Client: What surface does this minibinder cover on its target, an addiction module antidote protein from an unclassified Bradyrhizobium?

Target: MSDRKADAKLFRDNPEAIAAYLSDAFEENDIDVILMAMNRVMRAQNVQALARESGLRRDKLYVTFSGETEPFLYRVMALLNALGVGLTVKARPPRPIPPRPKLGRPRKRSAGAPVD

Starting binder: MSELEKSLEEAEKAAAKGEKTVTFTASEEELRRIIRRAREEAREEGIPKASVKFVDEDGKARLRATSPELFKIGVKALREVAEEEAQ

In silico complex, binder last:
């Protein structure tokens, strides 16, 4: 038995809760986590009404957000708009640059590296 | 035996047989932890994220990988989370 009743109480007609939950999922920065979260929110709605509002067919919604494939961005945006939420971006801390692996290639003479 | 421990048994059998996919049961929070651990391991080994994929299918999770060796990364992540739950 799924928890669809609990999900409906959390997410149906509640864009503030949807935004908080999806924002948390997006912060994982992982497509599998993001799609899982979007699928859960989508399935908590009246999916027939969501299809009409988003302009995506109902069967397309289920396939697109199943997690089996990665959706086109415009479909992600269409679903989010129909849910009453939108995307923003924010800066992330700089990532350390990993050490360059040794390739075994000889250093080119014309590279201009300092000689000592 | 917890659902995650039963899932670990299934996943370890699949790994021993050289398989690349397994279906298991985990809560959303457990699955997020499993994914996080698998990504950490893959990053340490320089392996692309797309090589180990997790899919939520109607209350069940499916792990799939492009090779049996990469599948074991996902199974290791599942084991580590299952062991944390068992204390």
């Amino acid at each position: 038995m799924s928890d669809r009743k609990a999900d409906a109480k959390l997410f149906r007609d509640n864009p503030e809760a949807i935004a908080a939950y999806l924002s948390d999922a997006f912060e994982e920065n992982d497509i599998d986590v993001i799609l899982m979260a979007m699928n859960r929110v989508m399935r908590a709605q009246n999916v027939q009404a969501l299809a009409r509002e988003s302009g995506l067919r109902r069967d397309k919604l289920y396939v697109t957000f199943s997690g089996e494939t990665e959706p086109f961005l415009y479909r992600v945006m269409a679903l989010l708009n129909a849910l009453g939420v939108g995307l923003t971006v924010k800066a992330r801390p700089p990532r350390p640059i990993p050490p360059r692996p040794k390739l075994g290639r000889p250093r080119k003479r014309s590279a201009g590296a300092p000689v000592d | 035996m917890s659902e995650l421990e039963k899932s670990l048994e299934e996943a370890e059998k699949a790994a021993a047989k050289g398989e690349k996919t397994v279906t298991f049961t985990a809560s959303e929070e457990e699955l997020r932890r499993i994914i996080r651990r698998a990504r950490e391991e893959a990053r340490e080994e320089g392996i692309p994220k797309a090589s180990v994929k997790f899919v939520d299918e109607d209350g069940k999770a499916r792990l799939r990988a492009t090779s049996p060796e990469l599948f074991k990364i996902g199974v290791k992540a599942l084991r580590e989370v299952a062991e944390e739950e068992a204390q």

Consultant: Its second helix and two strands cover a helical patch where acidic side chains border hydrophobic ones, plus a nearby acidic loop. The structures are modeled, so every binding effect here is a prediction rather than a measurement.

Client: The first candidate puts leucine in place of Lys53 and threonine in place of Val55, on the binder's second strand.

Consultant: Lys53 forms a salt bridge with target Asp32 and a hydrogen bond to target Gly67's backbone, while Val55 rests against target Gly67 and Glu68. The candidate ranks far worse than the parent sequence, our running best. No reliable binding arrangement emerges, perhaps because leucine cannot pair with an acid.

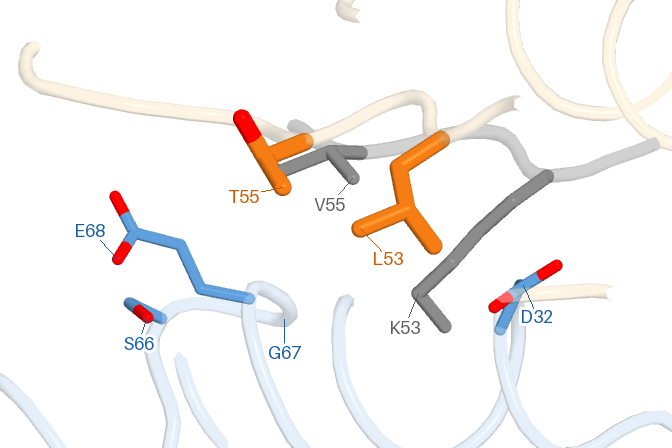
Leucine at 53 and threonine at 55 near target Asp32 and Gly67, with old side chains gray, new ones orange and target residues blue. Here and below, any dashes link polar atoms that lie close in one sampled model; some don't hold up in repeat predictions, and the text doesn't count them.

Client: What about arginine in place of Glu28, valine in place of Arg36 and glycine in place of Arg62?

Consultant: On the second helix, binder Glu28 contacts target Tyr21, Met36 and Arg40, and Arg36 pairs with the target's own Glu28. Arg62, on the third strand, pairs with target Glu68. This is far inferior by the score, with no settled placement. Each edit removes a complementary charge, which may explain it.

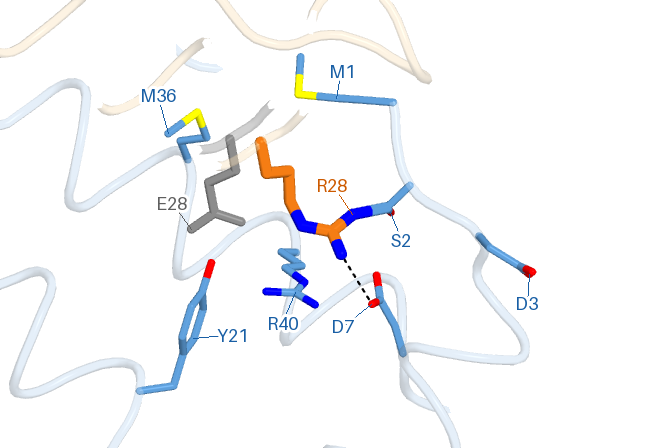
Arginine at binder position 28 near target Tyr21, Met36 and Arg40.

Client: And threonine in place of Arg36, alanine in place of Phe54 and valine in place of Arg62?

Consultant: The arginines pair with target Glu28 and Glu68, and Phe54's backbone hydrogen-bonds to target Asp32. The set is computed to be highly unfavorable, its geometry uncertain. Alanine can still make a backbone bond, so the lost charges are plausible causes.

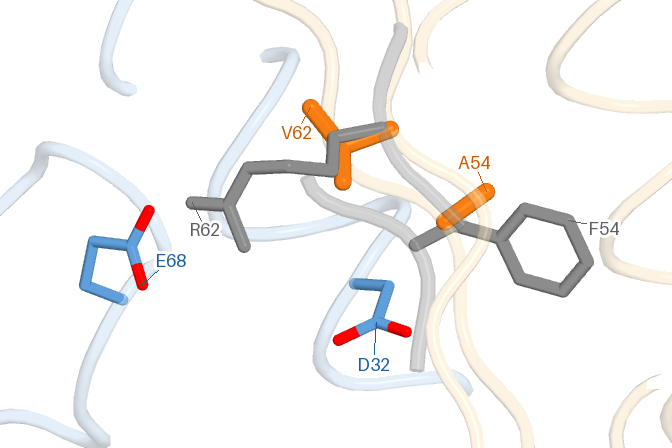
Alanine at 54 and valine at 62 with target Asp32 and Glu68.

Client: Proline in place of Arg36, leucine in place of Phe54 and glutamate in place of Asp56?

Consultant: The originals meet target Glu28, Asp32 and Met36, respectively. This ranks far worse and has no dependable fit. Proline may distort the helix as well as removing a charge.

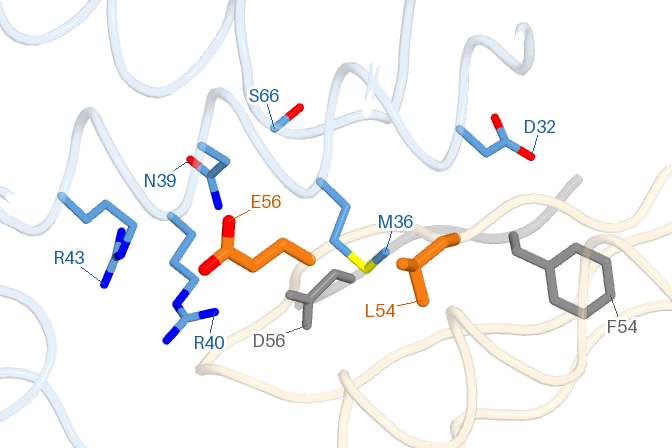
Glutamate at 56 and leucine at 54 with target Asp32 and Met36.

Client: How about glycine in place of Arg32 and lysine in place of Phe54?

Consultant: Helical Arg32 pairs with target Asp24 and lies against target Ala25 and Val33; Phe54 bonds to target Asp32. The result is much inferior by the score, with the interface unresolved. Glycine gives up the whole side chain and may loosen the helix, though lysine could contribute.

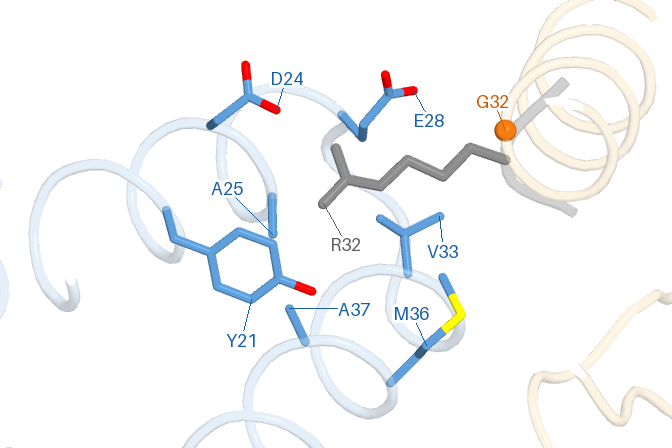
Glycine at 32 with target Asp24, Ala25 and Val33.

Client: Leucine in place of Glu19, phenylalanine in place of Ile35 and proline in place of Lys49?

Consultant: Helical Ile35 touches target Val33. In the loops, Glu19 has no steady partner and Lys49 bonds to target Asn29's backbone. The candidate ranks far worse and cannot be placed confidently. The ring may crowd the patch, or proline may reshape its loop.

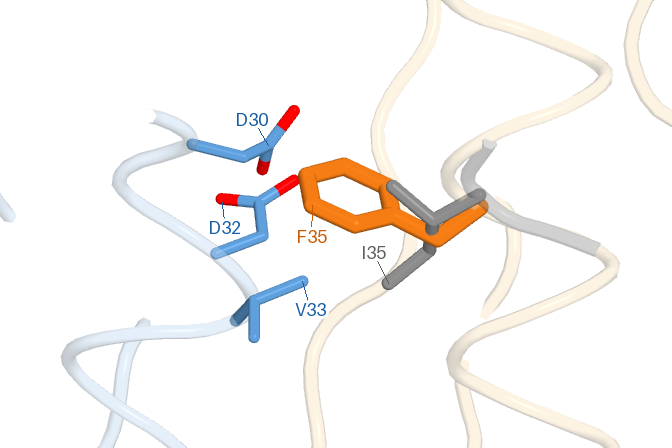
Phenylalanine at 35 with target Asp30, Asp32 and Val33.

Client: Asparagine in place of Arg32, glutamate in place of Asp56 and asparagine in place of Asp58?

Consultant: Arg32 reaches target Asp24, Asp56 touches target Met36, and loop residue Asp58 has no regular contact. These edits are computed to be very unfavorable. No clear complex emerges, possibly because short, neutral asparagine cannot replace arginine's salt bridge.

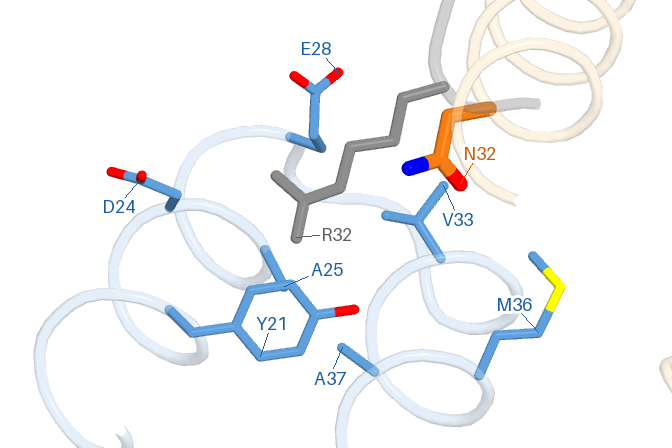
Asparagine at 32 near target Asp24 and Val33.

Client: What of asparagine in place of Arg32, histidine in place of Arg36 and leucine in place of Arg39?

Consultant: These arginines line one helix face, opposite target Asp24, Glu28, Asp30 and Asp32. The candidate ranks far worse, with no trustworthy arrangement. That acidic stretch probably needs positive charge facing it.

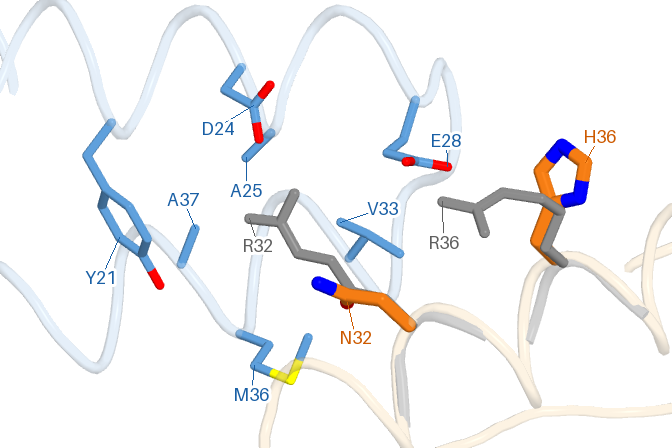
Asparagine at 32 and histidine at 36 with target Asp24 and Glu28.

Client: And tyrosine in place of Arg36 with leucine in place of Arg39?

Consultant: Arg36 pairs with target Glu28, and Arg39 with target Asp30 and Asp32. By the score this is far inferior, and its placement is uncertain. Keeping binder Arg32 apparently cannot compensate for neutralizing its neighbors.

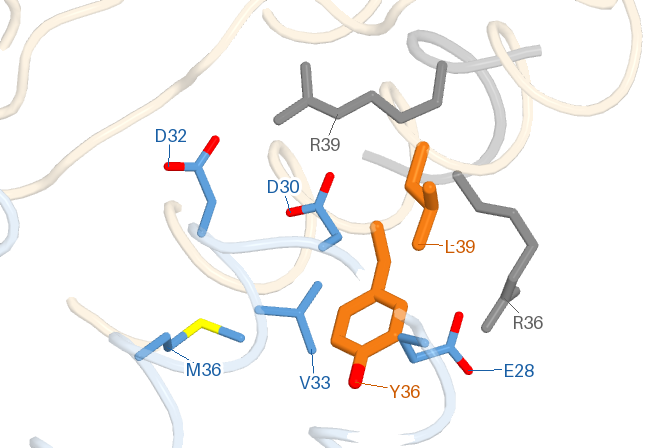
Tyrosine at 36 and leucine at 39 near target Glu28, Asp30 and Asp32.

Client: Lysine in place of Arg32, leucine in place of Phe54 and lysine in place of Val55?

Consultant: Their target partners include Asp24, Asp32 and Gly67, respectively. The combination is computed to be strongly unfavorable, leaving no reliable contacts. Position 32 stays positive, so arginine's shape or the strand's hydrophobic side chains may matter.

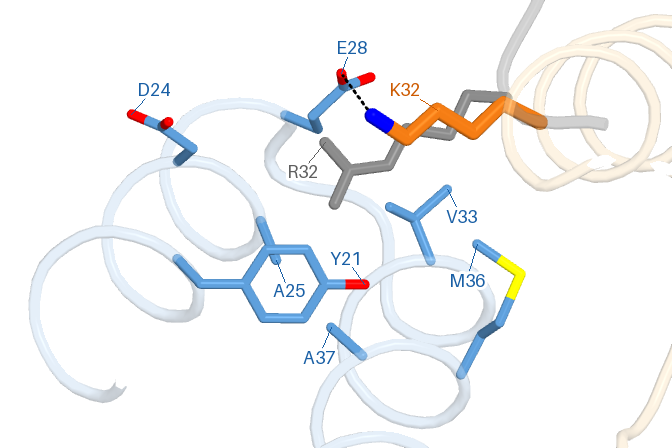
Lysine at 32 near target Asp24 and Val33.

Client: Tryptophan in place of Leu31 and aspartate in place of Arg62?

Consultant: Helical Leu31 sits against target Met36, and Arg62 pairs with target Glu68. This ranks far worse, without a convincing fit. Tryptophan may be too bulky, and aspartate may repel that glutamate.

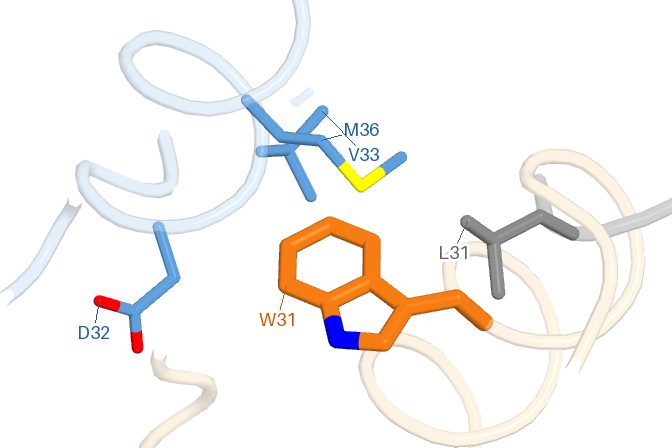
Tryptophan at 31 near target Val33 and Met36.

Client: What about glutamine in place of Lys53 and phenylalanine in place of Glu57?

Consultant: Lys53 links target Asp32 and Gly67, while Glu57, on the same strand, lies near the like charge of target Glu68. The candidate ranks worse. Glutamine only grazes target Asp32, and phenylalanine finds no steady partner. Losing the salt bridge probably outweighs any relief from repulsion.

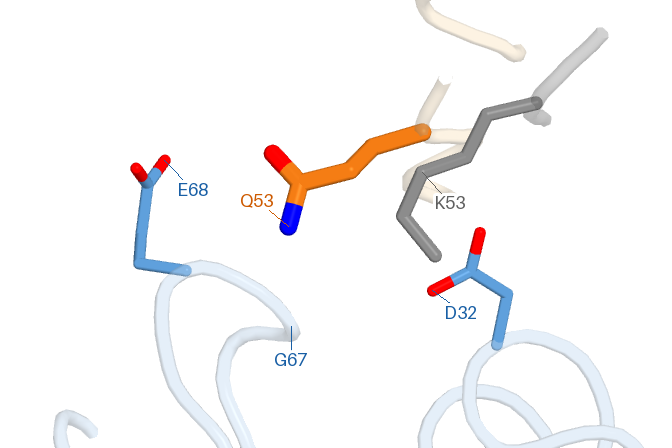
Glutamine at 53 near target Asp32 and Gly67.

Client: Tyrosine in place of Glu28 and glutamine in place of Lys53?

Consultant: Binder Glu28 hydrogen-bonds to target Tyr21 and pairs with target Arg40; Lys53 pairs with target Asp32. This is inferior by the score. Tyrosine lies against target Met1, Ser2, Met36 and Arg40, and glutamine keeps the bond to target Gly67. Both positions lose their salt bridges, and new ones from binder Glu29 and Arg32 seem not to compensate.

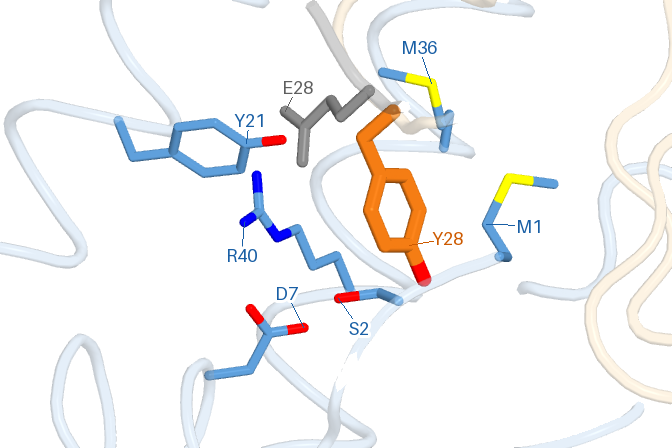
Tyrosine at binder position 28 near target Met1, Met36 and Arg40.

Client: Arginine in place of Lys53 and tyrosine in place of Asp56?

Consultant: Lys53 links target Asp32 and Gly67, and Asp56 touches target Met36. The candidate ranks better and becomes the parent sequence. Arginine keeps both links and also presses against target Asp32, while tyrosine rests on target Met36. The binder shifts, so Glu57 pairs with target Arg4 and Arg43, and Leu31 draws away from the methionine. Extra packing with the charge preserved may explain the gain, but neither edit is isolated.

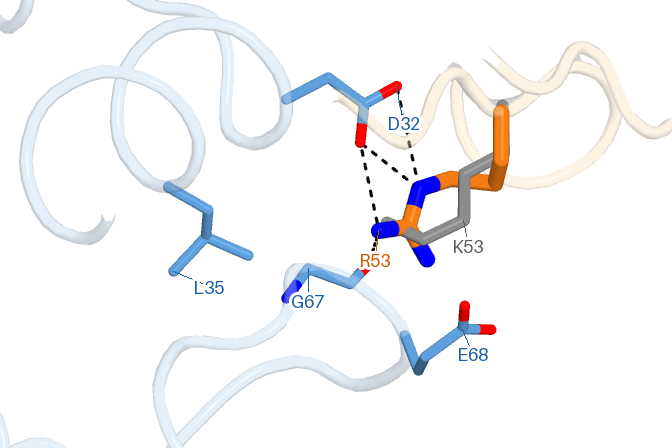
Arginine at 53 near target Asp32, Leu35 and Gly67.

Client: Methionine in place of Glu28, arginine in place of Lys49 and tryptophan in place of Arg53?

Consultant: Binder Glu28 contacts target Tyr21, Met36 and Arg40, Lys49 bonds to target Asn29, and Arg53 holds target Asp32 and Gly67. This is computed to be highly unfavorable, with no dependable arrangement. Removing the charges at 28 and 53 is a likely cause.

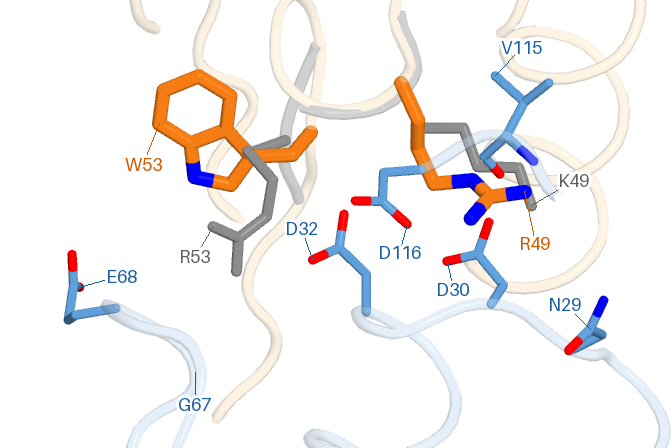
Arginine at 49 and tryptophan at 53 with target Asn29, Asp32 and Gly67.

Client: Lysine in place of Arg32, threonine in place of Ile35 and glycine in place of Ala50?

Consultant: Arg32 pairs with target Asp24 and, like Ile35, touches target Val33; loop residue Ala50 has no steady contact. The candidate ranks far worse, its interface undefined. Lysine may substitute poorly for arginine, and threonine offers the valine less hydrophobic surface.

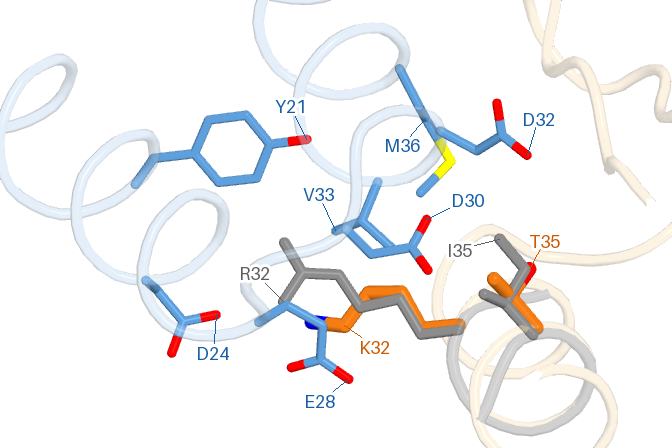
Lysine at 32 and threonine at 35 with target Asp24 and Val33.

Client: Glycine in place of Ala16, methionine in place of Leu31 and serine in place of Glu57?

Consultant: Ala16, on the first helix, has no steady contact, Leu31 now just brushes target Met36, and Glu57 pairs with target Arg4 and Arg43. This is superior by the score, and all three edits carry forward. Methionine restores packing against target Met36, serine trades the salt bridges for a hydrogen bond to target Asn39, and glycine stays unengaged. Binder Arg39 also switches from target Asp32 to Glu28. Methionine's flexible reach may help, though the credit cannot be divided.

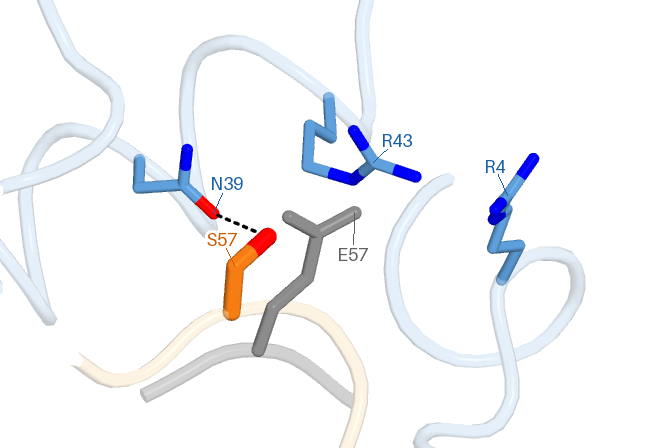
Serine at 57 near target Arg4, Asn39 and Arg43.

Client: Which design is best overall?

Consultant: That one, which ranks far better than the start and has a confidently predicted interface. It carries Gly16, Met31, Arg53, Tyr56 and Ser57.

Its sequence: MSELEKSLEEAEKAAGKGEKTVTFTASEEEMRRIIRRAREEAREEGIPKASVRFVYSDGKARLRATSPELFKIGVKALREVAEEEAQ

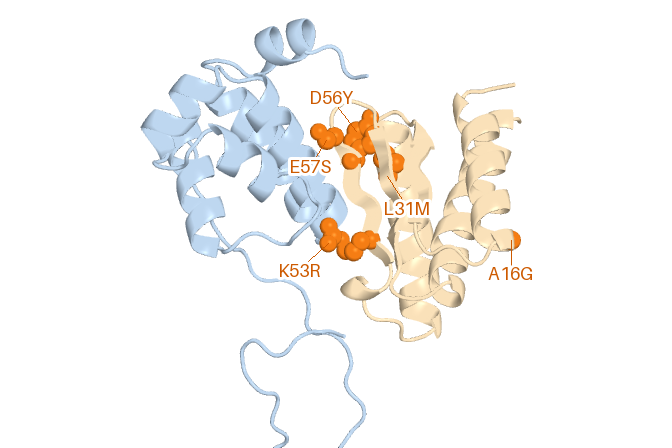
The whole final complex, with the target pale blue, the binder pale orange and side chains that differ from the start as orange spheres.

Client: So what does this target want from a binder?

Consultant: The predictions favor positive charges around a small hydrophobic center. Binder Arg32, Arg36 and Arg39 face target Asp24, Glu28 and Asp30. Binder Lys49 and Arg53 engage target Asp32, and Arg62 and Arg64 meet target Glu68. Binder Glu28 supplies the opposite charge for target Arg40.

In the center, they favor Met31 and Tyr56 against target Met36, with Ile35 against target Val33. Along the strand, Phe54's backbone bonds to target Asp32, compact Val55 fits the target's loop, and small, polar Ser57 suits target Asn39.

They disfavor candidates that neutralize or reverse the charges at binder positions 28, 32, 36, 39, 53 and 62, put lysine at 32, add large rings at 31 or 35, or introduce proline at 36 or 49. Because the edits always come in groups, each single-position preference remains an inference.